# Tuning a minibinder against an ASCH domain-containing protein

The target is an ASCH domain-containing protein from Acidobacteriota, possibly a single domain of it. The binding site spans helices, strands and loops, and mixes aromatic side chains, charged groups and exposed backbone.

Target sequence: MEKADLIQNFWDEFCKNNPEINSDEPYQVWFFHHNRESAKKLVELVLQGKKKATASLAEANESDFGDGGIVGGYSVVTDFDGNPQCVIQTTEIRQLPFIEVDAQFAFDEGEGDQTLEDWRRGHRKFFTECCRKSSVEFDESRLINCKRFKLLFPKL

Starting binder, a 90-residue helical design: MTEEQKEAFEEVEKAFEKLRKYLKSQKETKKQSILLFSIKNAIDHFEEGEESWSELFEEVLKQMPKIAKDEELAKLIDELKKLITELLNL

Every structure and outcome here is a prediction, with no laboratory measurement behind it. Each candidate is built on the current lead, the best design so far, and compared with it. Changed residues always belong to the binder, and the residues they contact belong to the target.

## K30S+E48Q+E50L

Problem: In helix 2, Lys30 hydrogen-bonds to the backbone of target Ser23 and Glu25 and rests against Asp24, Pro26 and Tyr27. Glu48 touches Asn35 and Phe80, while loop residue Glu50 touches Phe80 and forms a salt bridge with Arg36. What does removing these charges do?

Solution: Predicted binding is stronger, and this candidate becomes the current lead. Ser30 bonds to the backbone of Glu25 and Tyr27, Gln48 bonds to the His34 backbone, and Leu50 lies against Phe80. Neutral side chains may suit these aromatic surroundings, but the changes share the credit.

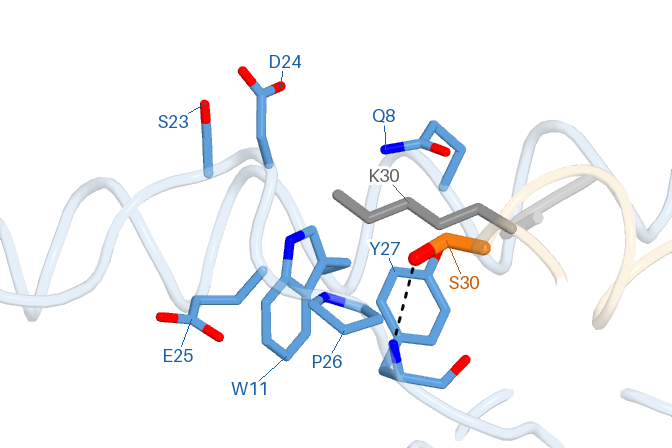
K30S near target Ser23 through Tyr27, with the old side chain gray, the new one orange and target residues blue. These views use one predicted model apiece and draw its polar contacts as dashes; the text follows the consensus of the predictions, so the two can differ.

## S33W+I34Y+E59R

Problem: Ser33 hydrogen-bonds to the target's Val29 backbone, and Ile34 contacts Ala4, Ile7 and Tyr27. In helix 3, Glu59 sits against the like-charged Glu2. How do two aromatics and a charge reversal fare?

Solution: Computed binding goes down sharply, leaving no reliable binding arrangement. The rings may crowd helix 2, though no single change can be blamed.

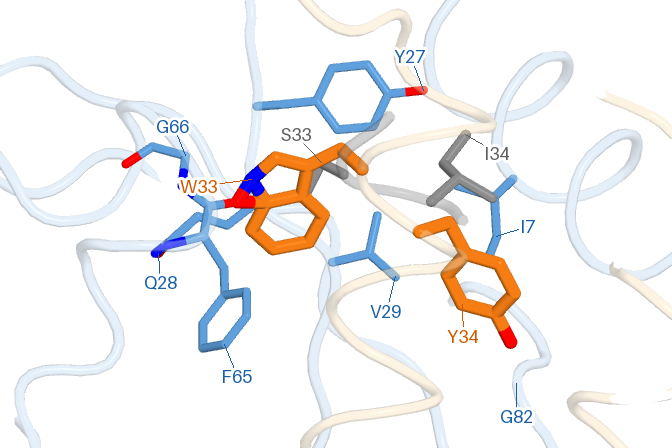
I34Y and S33W with target Ile7, Tyr27, Gln28 and Val29.

## E28G+S33E+E59L

Problem: Loop residue Glu28 grazes target Gln28, Ser33 bonds to the Val29 backbone, and Glu59 adjoins Glu2. What follows from glycine, glutamate and leucine here?

Solution: The modelled interaction gets much weaker, and the binder's placement is uncertain. Burying a charge at position 33 is one possible cause.

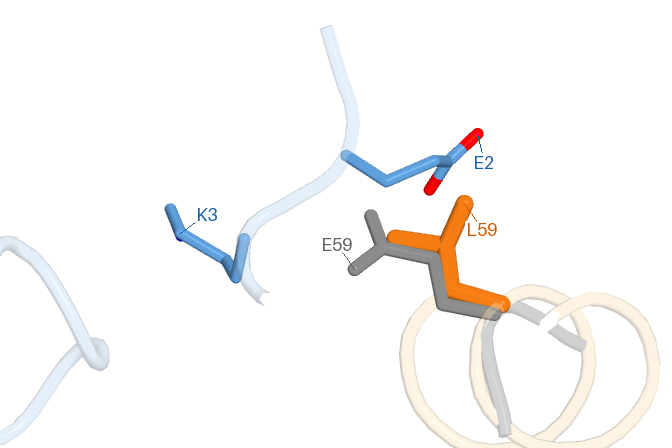
E59L, laid onto the current lead's pose, beside target Glu2 and Lys3.

## F37Y+K40A+E59K

Problem: Phe37 nestles among target Ile7, Val29, Trp30, Phe31, Thr78 and Gly82. Lys40 leans on Phe65, and Glu59 on Glu2. What happens when all three change?

Solution: The predicted effect is strongly negative. With no trustworthy complex to inspect, the cause stays open.

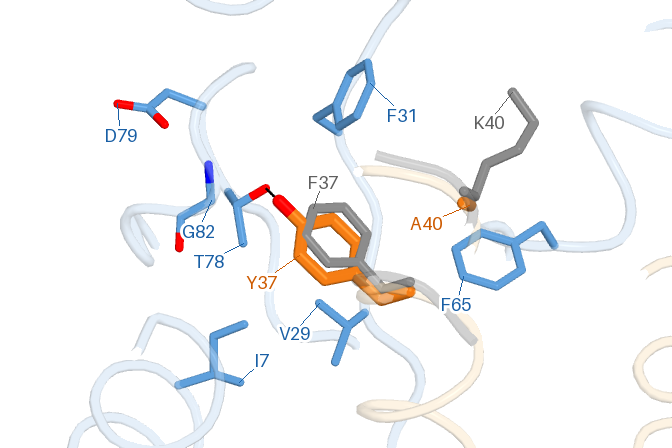
F37Y and K40A with target Val29, Phe31, Phe65 and Thr78.

## S30A

Problem: Ser30 touches target Tyr27 and bonds to the backbone there and at Glu25. How much does its hydroxyl matter?

Solution: Predicted binding holds steady, so the current lead keeps serine. Ala30 loses the bonds but still touches Tyr27, whose backbone now bonds to binder Ser33. A small side chain may be enough.

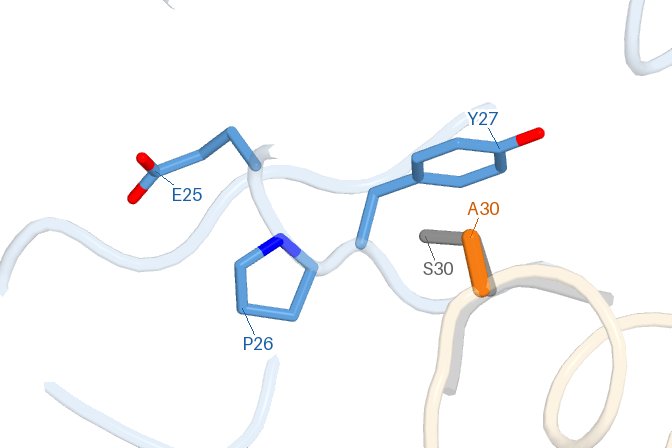
S30A beside target Glu25, Pro26 and Tyr27.

## R20K

Problem: Arg20, in helix 1, lies against target Phe65. How does lysine compare?

Solution: Computed binding is about the same. Lys20 only brushes Ser63, suggesting that the Phe65 contact from this position is dispensable.

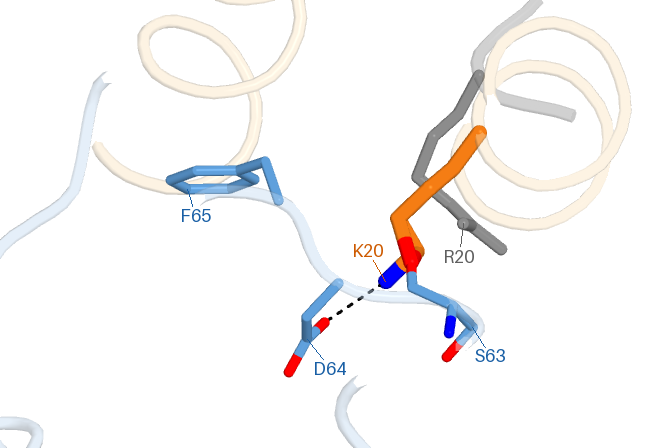
R20K near target Ser63, Asp64 and Phe65.

## K40R

Problem: Lys40 also rests on target Phe65. What does arginine do in its place?

Solution: The predicted effect is neutral. Arg40 keeps both the contact and the positive charge.

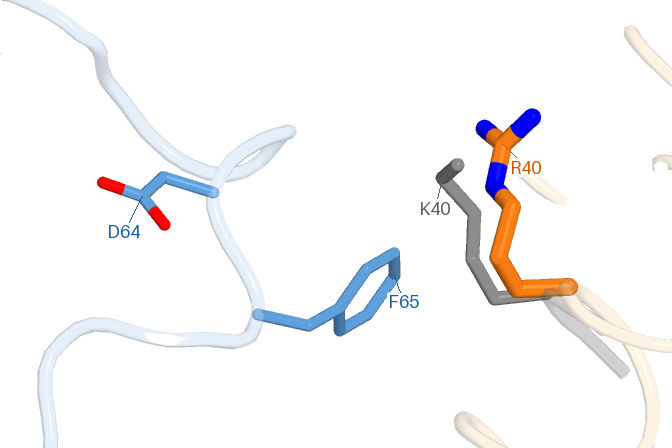
K40R beside target Asp64 and Phe65.

## K40L+L50I+K62I

Problem: Lys40 touches target Phe65, Leu50 touches Phe80, and Lys62 in helix 3 forms a salt bridge with Glu2. What comes of branched hydrocarbons at all three?

Solution: The modelled interaction hardly shifts. Each keeps its partner, though the salt bridge becomes a simple contact. Binder Asn41 and Gln48 lose their links to Phe80, so gains and losses may cancel.

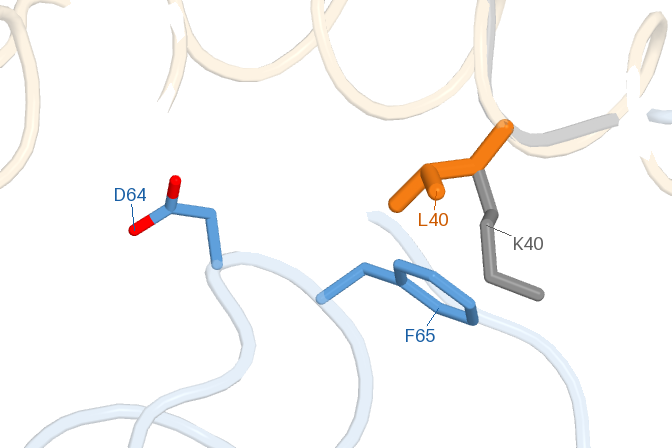
K40L beside target Asp64 and Phe65.

## S30Y

Problem: Ser30 sits against the backbone of target Glu25 and Tyr27. How does a large ring fare there?

Solution: Predicted binding is weaker. Tyr30 contacts Gln8 and Tyr27 without the backbone bonds, while binder Ile34 loses Tyr27 and Asn41 loses its bond to Phe80. Since alanine also lacks serine's bonds, bulk is the likelier cause.

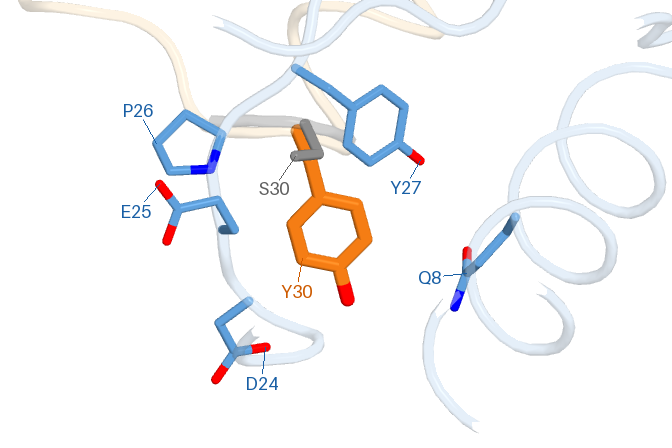
S30Y with target Gln8 and Asp24 through Tyr27.

## Q63T

Problem: Gln63, in helix 3, contacts target Ala4. What does a shorter polar residue do?

Solution: Computed binding stays level. Thr63 just skims Glu2, so the Ala4 contact probably contributes little.

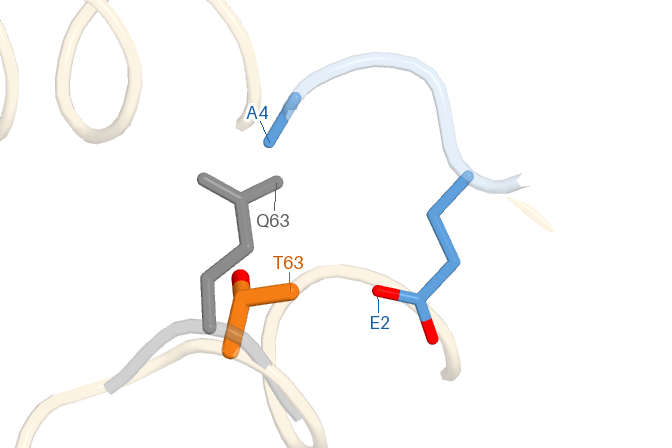
Q63T near target Glu2 and Ala4.

## R20L

Problem: Arg20 presents a charged side chain to target Phe65. What if it is hydrophobic instead?

Solution: Predicted binding is essentially unchanged. Leu20 also rests on Phe65, and this position appears tolerant.

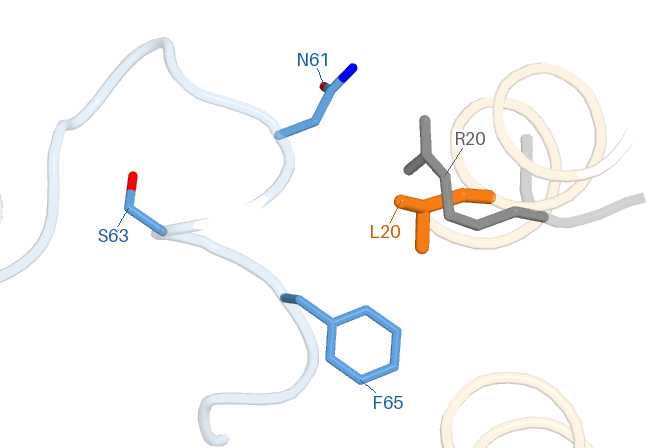
R20L with target Asn61, Ser63 and Phe65.

## K31E

Problem: Lys31, in helix 2, makes glancing contact with target Gln8. What does reversing its charge do?

Solution: The modelled interaction remains much as it was. Glu31 has no persistent partner, consistent with a position at the interface's edge.

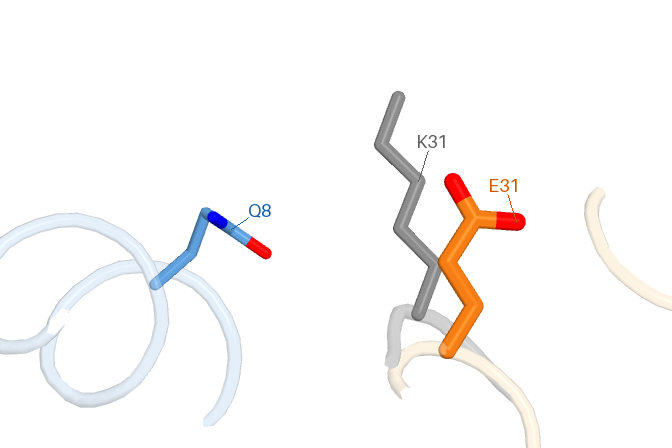
K31E near target Gln8.

## E28N+N41K+E59M

Problem: Glu28 grazes target Gln28, Asn41 in helix 2 bonds to the Phe80 backbone, and Glu59 adjoins Glu2. How do these replacements fare together?

Solution: Computed binding falls steeply, and no dependable complex emerges. Lys41 might be hard to bury. However, every candidate that changes Glu59 loses its pose, always alongside other changes, so the blame cannot be divided.

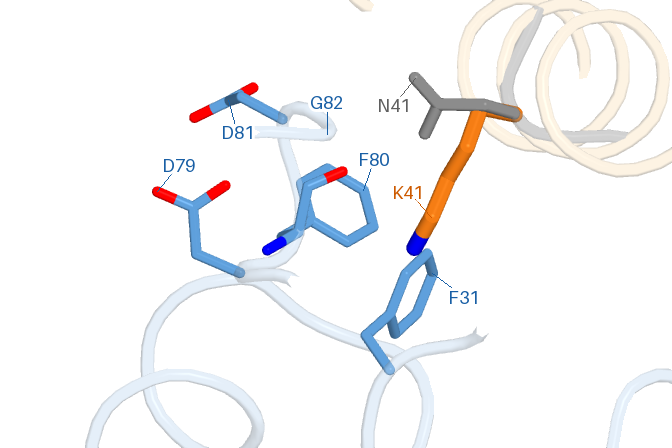
N41K, laid onto the current lead's pose, with target Phe31, Phe80 and Asp81.

## F37Y

Problem: Phe37 fills the pocket lined by target Ile7, Val29, Trp30, Phe31, Thr78 and Gly82. What does an added hydroxyl do on its own?

Solution: The predicted effect is negative. Tyr37 keeps those neighbours and gains hydrogen bonds to Thr78 and the Gly82 backbone, so the contacts don't explain the decline. The longer side chain may strain the fit.

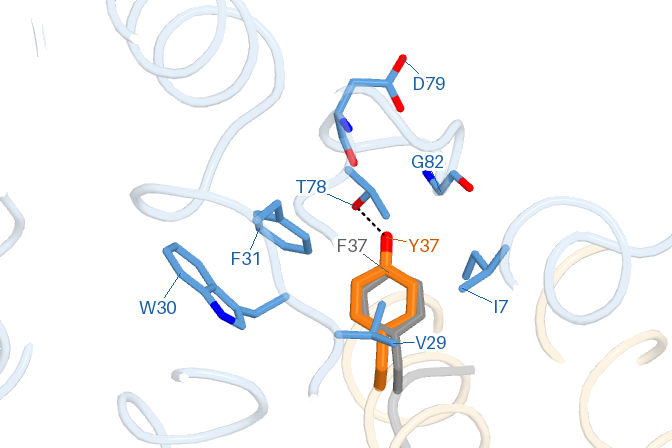
F37Y among target Ile7, Val29, Trp30, Phe31, Thr78 and Gly82.

## L36F+N41D+K62I

Problem: Leu36, in helix 2, scarcely reaches target Phe65. Asn41 bonds to the Phe80 backbone, and Lys62 pairs with Glu2. What is the combined result?

Solution: The modelled interaction gets weaker. Phe36 settles on Phe65 as binder Lys40 leaves it, and Ile62 touches Glu2. Asp41 loses the backbone bond and only skirts Phe31, Phe80, Asp81 and Gly82. An acid beside target Asp81 is a plausible but untested culprit.

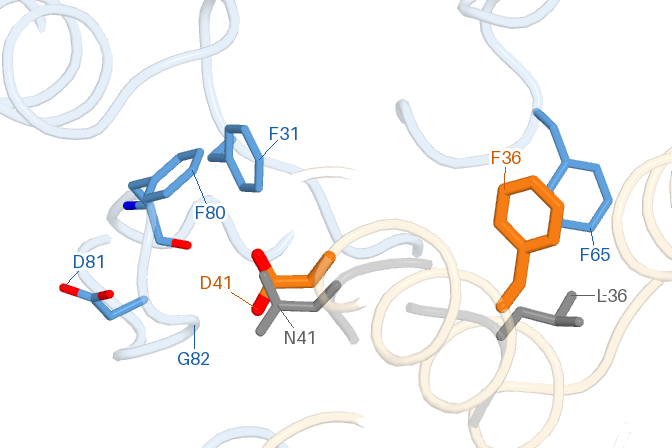
N41D and L36F with target Phe31, Phe65, Phe80 and Asp81.

## N41L

Problem: Asn41 hydrogen-bonds to the backbone of target Phe80. What happens with a nonpolar residue of similar size?

Solution: Predicted binding is much stronger, making this the current lead. Leu41 presses against Phe31 and Asp81. Binder His45 now bonds to the Phe80 backbone, and Glu59 to that of Lys3. Covering an aromatic surface seems worth more than asparagine's bond, which also fits the declines in candidates carrying lysine or aspartate here.

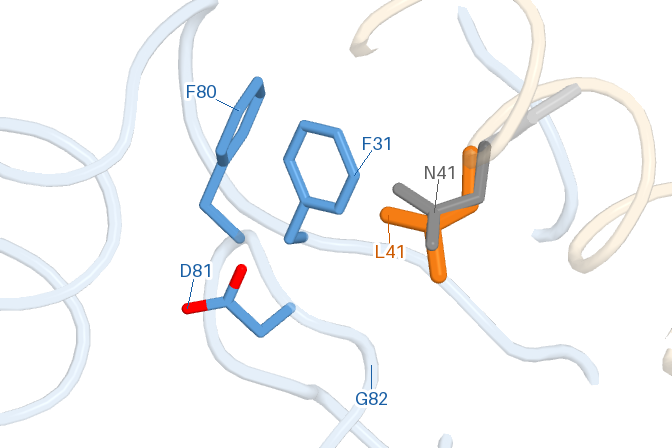
N41L with target Phe31, Phe80, Asp81 and Gly82.

## F37H

Problem: Phe37 still occupies the pocket around target Val29, Trp30, Phe31 and Thr78, reaching Ile7 and Gly82. How does a smaller, polar ring compare?

Solution: Computed binding goes up greatly, and His37 joins the current lead. It gives up Ile7 and Gly82, keeps the other neighbours and hydrogen-bonds to Thr78. Binder Ser33, Leu36 and Lys40 gain contacts with Gln28, Phe65 and Phe31, respectively. Tyrosine also bonds to Thr78, so histidine's advantage probably involves its compactness, which may let helix 2 sit closer.

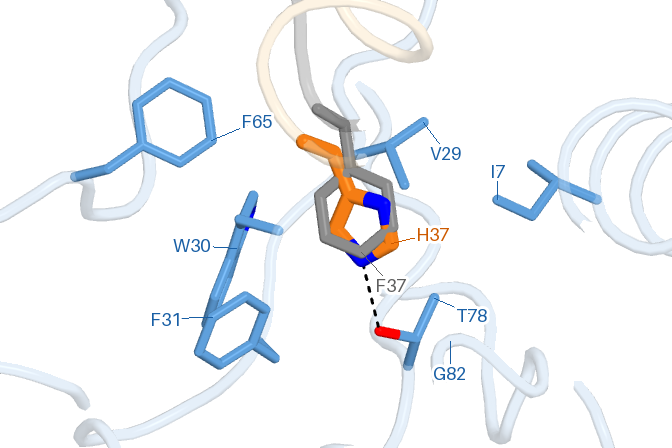
F37H among target Val29, Trp30, Phe31 and Thr78.

## K24M+S30A+L56F

Problem: Lys24, in helix 1, lies on target Phe65. Ser30 touches Tyr27 and bonds to its backbone, while Leu56 in helix 3 has no regular partner. What do these changes do?

Solution: The predicted effect is negligible, and the current lead stays. Met24 and Ala30 keep their neighbours, Phe56 reaches Asp81, and binder Lys66 pairs with Glu2. Binder Ile34, Leu41 and Gln48 each lose a contact, perhaps offsetting those gains.

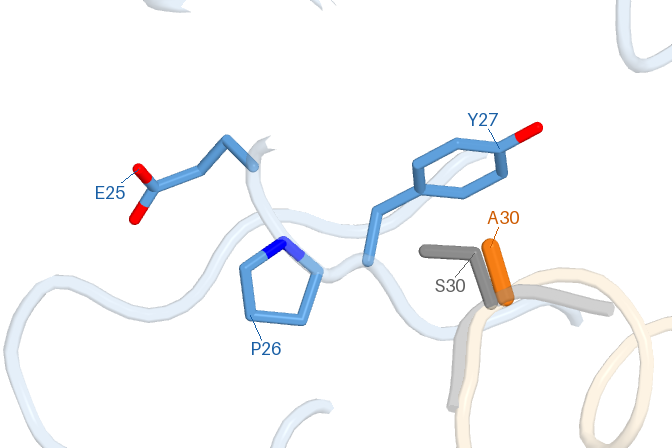
S30A near target Glu25, Pro26 and Tyr27.

## The resulting design

The best design carries K30S+F37H+N41L+E48Q+E50L. Its predicted binding is much stronger than the starting binder's, and its interface is modelled with confidence.

Final sequence: MTEEQKEAFEEVEKAFEKLRKYLKSQKETSKQSILLHSIKLAIDHFEQGLESWSELFEEVLKQMPKIAKDEELAKLIDELKKLITELLNL

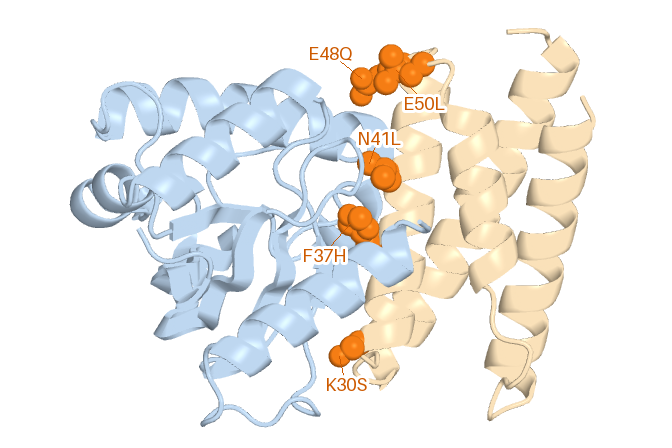
The whole complex, with the target pale blue, the binder pale orange and side chains that differ from the start as orange spheres.

## What this target wants

The predictions favor an interface carried by binder helix 2. Position 37 does best with a compact ring that fits among target Val29, Trp30 and Phe31 and bonds to Thr78. Position 41 favors hydrophobic leucine against Phe31, Phe80 and Asp81. Position 30 suits a small residue, serine or alanine, beside Tyr27. Binder His45 and Gln48 add bonds to the target backbone, although their individual worth is untested.

Binder positions 20, 31, 40 and 63 accept some variation with little predicted effect. The predictions argue against tyrosine at 30 or 37. They also suggest caution with charge at 41, large or charged residues at 33, added bulk at 34 and replacement of Glu59, though those warnings rest only on combined changes.